Interviewer: Which surface of the target does this nanobody cover?

Designer: It covers a mostly helical patch on a nicotinamidase from Enterobacteriaceae, along with a neighbouring strand and nearby loop residues.

Interviewer: Here is the target sequence: MTVYSAFFDNGRRQKTTLDDWLRDHEIDELIIMGLATDYCVKFTVLDALQLGYKVNVITDGCRGVNIQPQDSAHAFMEMSAAGATLYTLADWEETQE

And here is the starting nanobody: QVQLVESGGGMVQPGGSLRLSCAASGFTFSKYIMSWVRRAPGKGPEWVSTIFPNPKLTFYADSVKGRFTISRDNAKNTLYLQMNSLKPEDTALYYCARPLPGSHTGRGYDHWGQGTQVTVSS

With each chain numbered sequentially, rather than by an antibody scheme, what touches what?

Designer: The binder's I33 in CDR1 and P99 and P101 in CDR3 gather around target M77. In CDR2, F52 meets target F76, M77 and L86, with L57 and F59 alongside, and K56 forms a salt bridge to target D91. Framework W47 rests on target P69, Q70 and A73. All structures and outcomes here are computed predictions, not measurements.

Interviewer: If we introduce F59Y, should we expect the binder to improve?

Designer: No, expect a steep decline. In the starting design, binder F59 lies against target A73 and F76, and the tyrosine mutant has no reliably predicted binding pose. Tyrosine adds only a hydroxyl, so perhaps that group finds neither room nor a hydrogen-bond partner. The starting design remains the current lead.

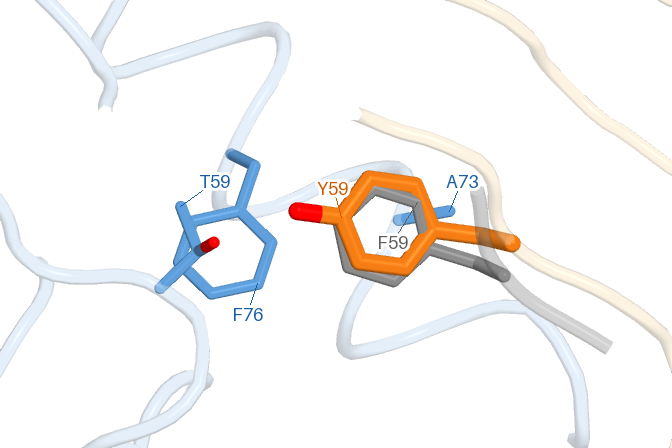
F59Y is shown near target T59, A73 and F76, with the old side chain gray, the new one orange and target residues blue. Here and below, any dashes link polar atoms that lie close in one sampled model; some don't hold up in repeat predictions, and the text doesn't count them.

Interviewer: Does L57T do anything to binding at all?

Designer: Yes, it is predicted to weaken it greatly. The leucine in CDR2 touches target T59 and L86, whereas with threonine the binder cannot be placed with confidence. A shorter, more polar side chain probably covers that greasy spot poorly.

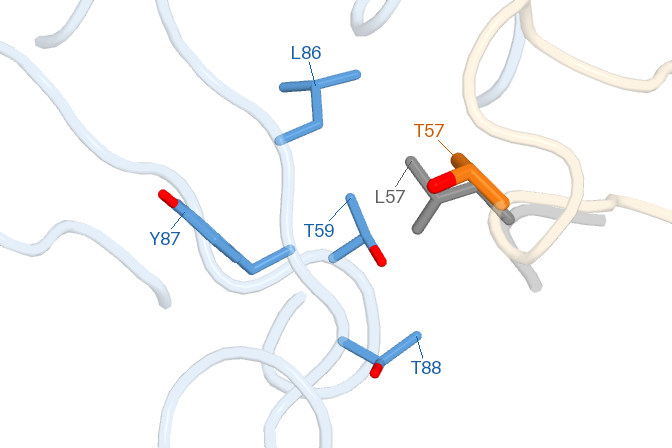
L57T is shown with target T59, L86, Y87 and T88.

Interviewer: Should I prioritize P99V with L100Y when choosing which binders to make?

Designer: No, put it low on the list, because predicted binding falls sharply. In CDR3, P99 sits against target M77 and L100 only grazes it. With both replaced, no convincing complex emerges. Freeing the backbone from proline or adding a bulky ring could disturb the loop, but the two effects cannot be separated.

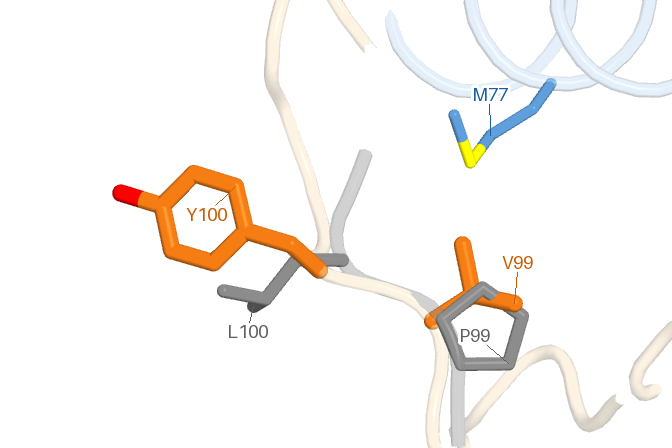
P99V and L100Y are shown with target M77.

Interviewer: What happens to binding if we go with L57P?

Designer: It is expected to get much weaker. The leucine's contacts with target T59 and L86 give way to an uncertain pose. Proline restricts the backbone and, like threonine, has less reach than leucine, so both results suggest a need for a longer nonpolar side chain here.

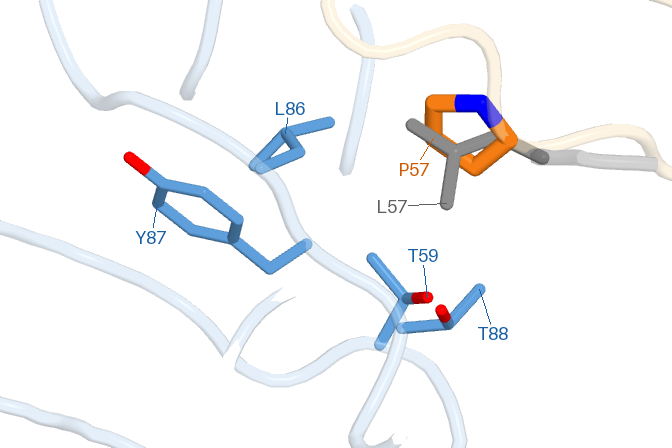
L57P is shown with target T59, L86, Y87 and T88.

Interviewer: Can the I33Y mutant out-bind the current lead?

Designer: Yes, the prediction is that it can. Isoleucine at this CDR1 position contacts target M77. Tyrosine keeps that contact and adds a hydrogen bond to target S80. Aromatic rings tend to sit well against methionine's sulfur, so the ring, the hydroxyl or both could be helping. I33Y is carried forward.

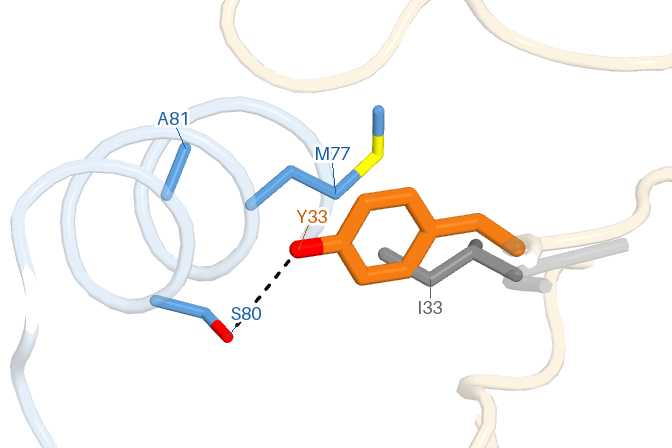
I33Y is shown with target M77, S80 and A81.

Interviewer: Does R107P strengthen or weaken the complex with the target?

Designer: It strengthens the modelled complex. The arginine in CDR3 makes no lasting contact with the target, while proline settles against target H74. Its compact ring offers a surface for the histidine and may also steady the loop. R107P joins I33Y in the current lead.

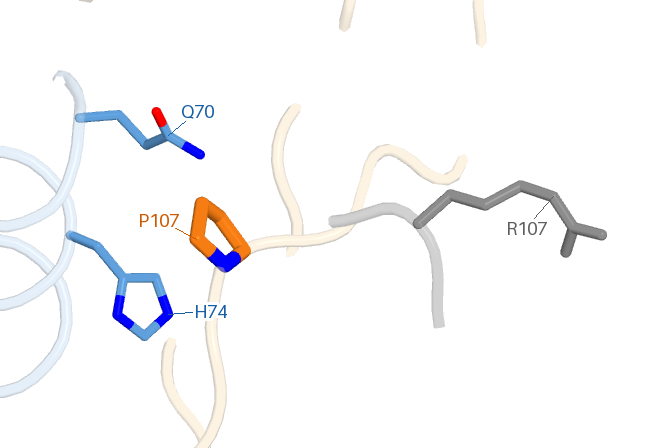
R107P is shown with target Q70 and H74, with the old binder laid onto the new pose.

Interviewer: If we introduce F59V, should we expect an improvement?

Designer: No, expect a large decline. The binder loses the ring that lies on target A73 and F76, and no dependable pose remains. Valine is hydrophobic too, but it is short and branches close to the backbone, which suggests that shape matters here as well as greasiness.

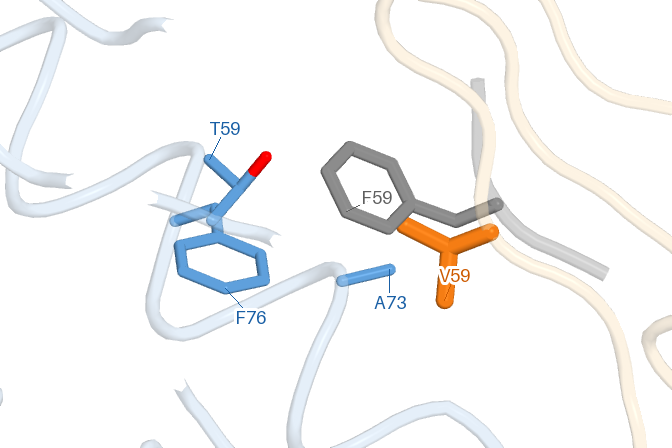
F59V is shown with target T59, A73 and F76.

Interviewer: Does H104G together with P107F do anything to binding?

Designer: Yes, it weakens predicted binding severely. Binder H104 only brushes target K42, and glycine there has no stable contact. At binder position 107, phenylalanine touches target H74 just as proline does, so the contacts explain little. Both mutations could loosen CDR3, but neither can be singled out.

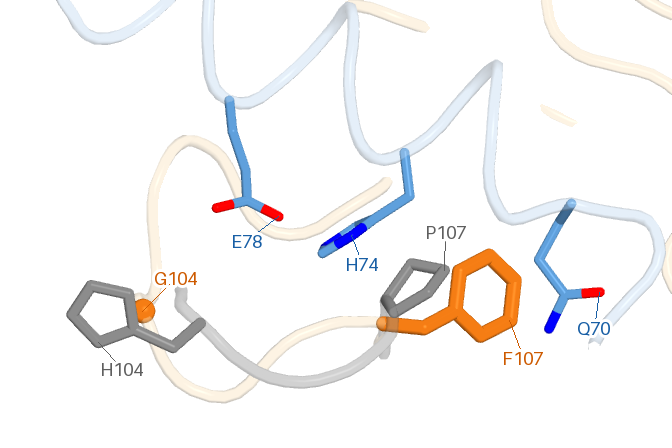
H104G and P107F are shown with target Q70, H74 and E78.

Interviewer: Should I prioritize a mutant carrying P99T and P101L?

Designer: Yes, prioritize it, as predicted binding rises. In the current lead, P99 touches target M77 and P101 touches target A81. Threonine keeps only a glancing contact with M77, but leucine lies against target M77 and E78, and its backbone hydrogen-bonds to target H74. The backbones of binder S103 and G106 also gain hydrogen bonds to H74, while binder Y33 loses its bond to target S80.

Removing the prolines plausibly lets CDR3 rearrange around the histidine, and leucine has a backbone NH that proline lacks. The credit belongs to the pair, and both mutations enter the current lead.

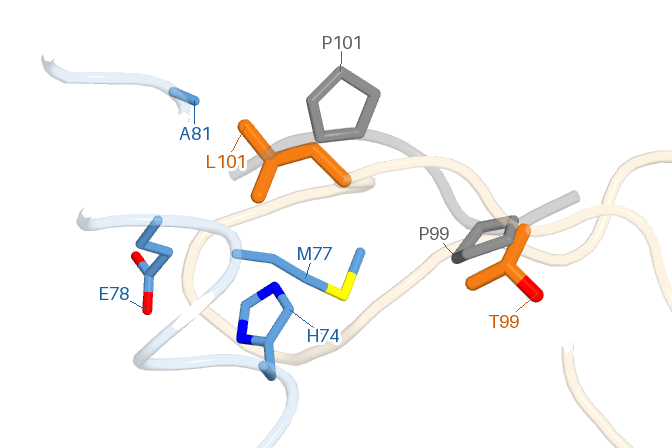
P99T and P101L are shown with target H74, M77, E78 and A81.

Interviewer: What happens to binding if we go with P107Q?

Designer: It gets weaker in the prediction. Binder P107 now rests against target Q70 and H74. Glutamine touches both and reaches target M77 too, but the backbone bonds from binder L101 and S103 to H74 disappear, as does the contact between binder W47 and target A73. Proline's value may lie in holding the loop's shape, which extra side-chain contact does not replace.

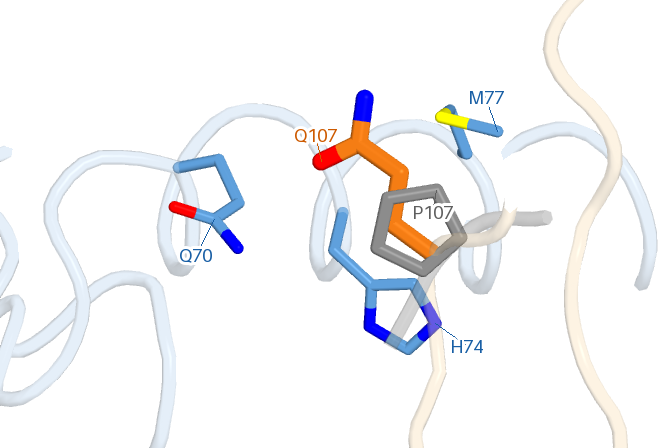
P107Q is shown with target Q70, H74 and M77.

Interviewer: Can the Y33M mutant out-bind the current lead?

Designer: No, it is predicted to fall far short. The tyrosine leans on target M77, and methionine in its place leaves the binder without a trustworthy pose. Since isoleucine also does worse than tyrosine, a flat aromatic face seems to suit this spot better than a hydrophobic chain.

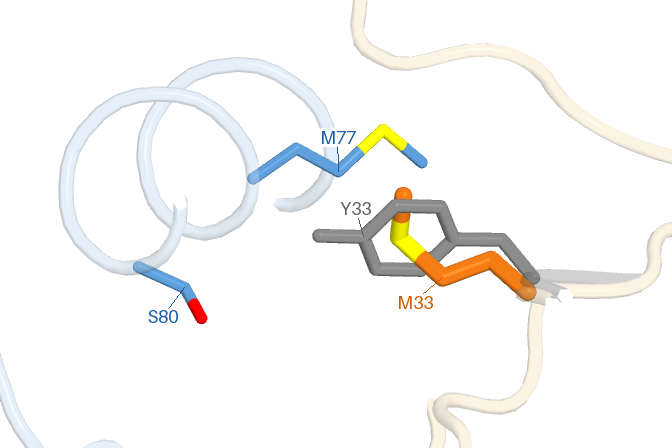
Y33M is shown with target M77 and S80.

Interviewer: Does F59D combined with T105N strengthen or weaken the complex?

Designer: It weakens the computed complex. In the current lead, binder F59 spans target T59, A73 and F76. Aspartate stays against A73 and hydrogen-bonds to its backbone, but gives up the rest. Binder position 105 in CDR3 has no persistent contact as either threonine or asparagine. Elsewhere, binder L57 picks up target Y87, and binder G106 loses its backbone bond to target H74. The missing ring is a likely cause, though this pair alone cannot show it.

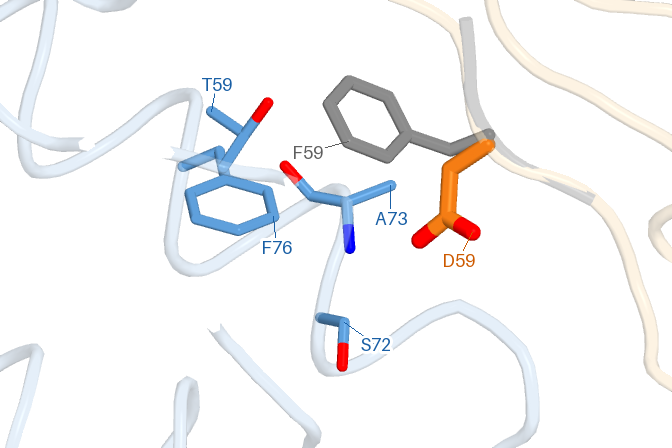
The F59D mutation of this pair is shown with target T59, S72, A73 and F76.

Interviewer: If we introduce F59D alone, should we expect the binder to improve?

Designer: No, expect a decline. Aspartate again touches target A73 and bonds to its backbone, and binder L57 again reaches target Y87. This time the bond from binder G106 survives, so F59D is enough to do harm without T105N. A small charged group apparently cannot make up for a ring covering target T59 and F76.

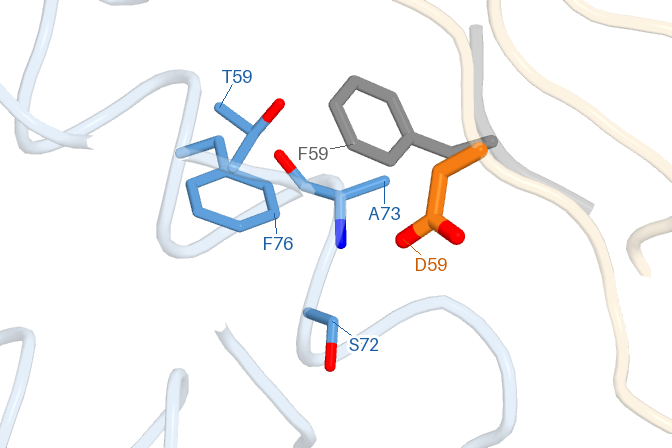
F59D alone is shown with target T59, S72, A73 and F76.

Interviewer: Does Y33F do anything to binding at all?

Designer: Not really, it is predicted to be neutral. Either ring lies against target M77, and the tyrosine's hydrogen bond to target S80 is already absent from the current lead. That points to the ring as the useful part, with the hydroxyl dispensable in this setting. The current lead keeps Y33.

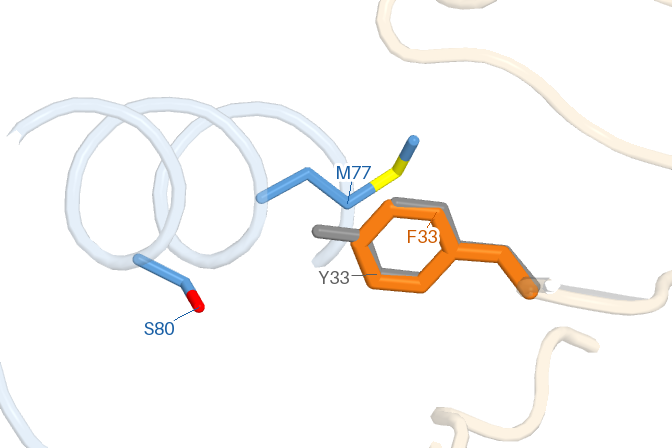
Y33F is shown with target M77 and S80.

Interviewer: Should I prioritize G106P when choosing what to make?

Designer: No, set it aside, because expected binding drops steeply. The glycine's backbone hydrogen-bonds to target H74, whereas proline makes no sustained contact. Binder L101 and S103 lose their bonds to H74 as well, and binder W47 leaves target A73. Proline has no backbone NH and cannot adopt many of glycine's angles, so it probably disrupts the turn around the histidine.

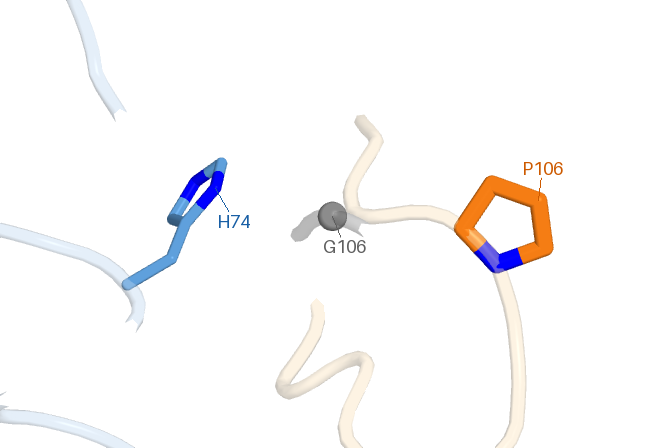
G106P is shown with target H74.

Interviewer: What happens to binding if we go with F59L?

Designer: Predicted binding gets weaker. Leucine keeps the phenylalanine's contacts with target A73 and F76, but touches target S72 instead of target T59. It preserves the nonpolar character without the broad, flat face. Taken with tyrosine, valine and aspartate, this suggests a site closely fitted to an unsubstituted ring.

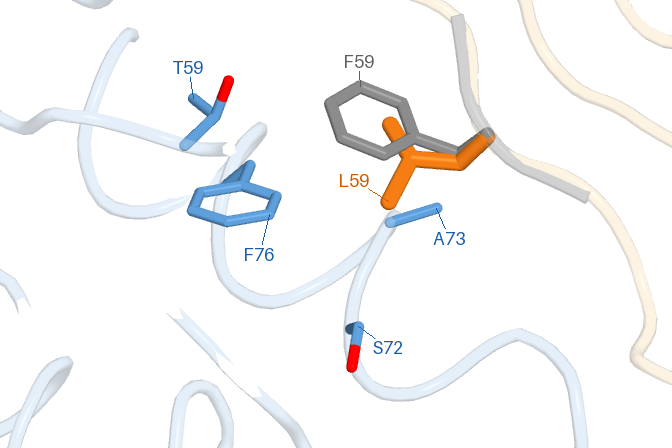
F59L is shown with target T59, S72, A73 and F76.

Interviewer: Can the T99W mutant out-bind the current lead?

Designer: No, it is expected to fall short by a wide margin. Threonine hardly reaches target M77, while tryptophan presses against target H74 and M77, and binder Y33 regains its bond to target S80. However, binder L101 and S103 lose their backbone bonds to H74, and binder F59 loses touch with target T59. The large ring may crowd CDR3 out of its favored arrangement.

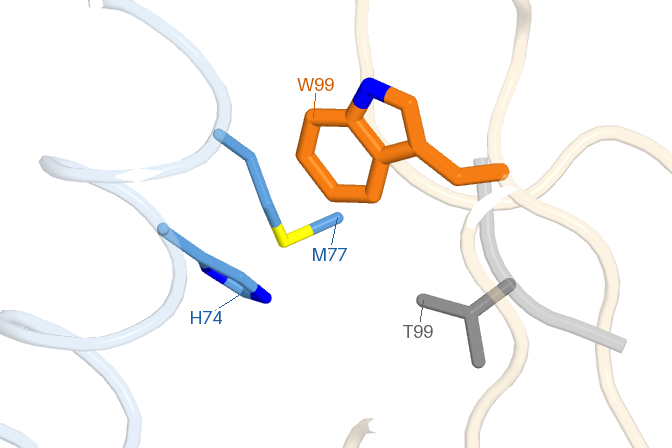
T99W is shown with target H74 and M77.

Interviewer: Which design ranks best overall?

Designer: The one carrying I33Y, P99T, P101L and R107P, which is predicted to bind far better than the start and has a confidently modelled interface. Its sequence is: QVQLVESGGGMVQPGGSLRLSCAASGFTFSKYYMSWVRRAPGKGPEWVSTIFPNPKLTFYADSVKGRFTISRDNAKNTLYLQMNSLKPEDTALYYCARTLLGSHTGPGYDHWGQGTQVTVSS

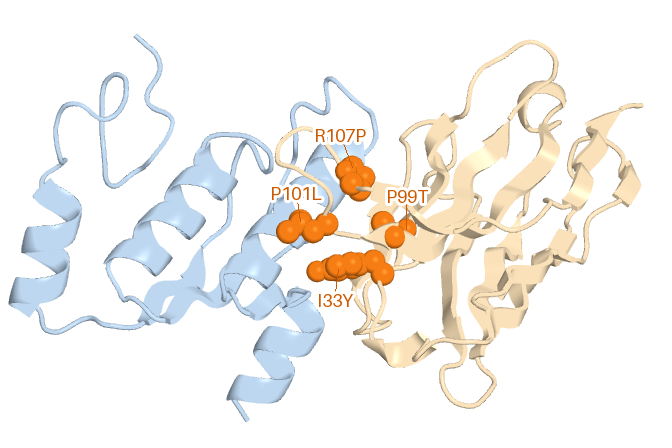
The whole final complex is shown with the target pale blue, the binder pale orange and the side chains that differ from the start as orange spheres.

Interviewer: So what does this target want from a binder?

Designer: The predictions favor nonpolar cover over target A73, F76, M77 and L86. On the binder, that means an aromatic ring at 33, either tyrosine or phenylalanine, with leucine at 57 and phenylalanine at 59. Binder W47, F52 and the K56 salt bridge to target D91 also carry the modelled interface, though no mutant tests them.

They also favor a CDR3 that offers target H74 backbone hydrogen bonds from L101, S103 and G106. That arrangement goes with a small threonine at 99 paired with leucine at 101, glycine at 106 and proline at 107. They argue against shortening binder L57, replacing F59, removing the ring at 33, or putting tryptophan at 99 or proline at 106. Extra side-chain contact is a poor trade in these predictions when it costs the loop its hold on target H74.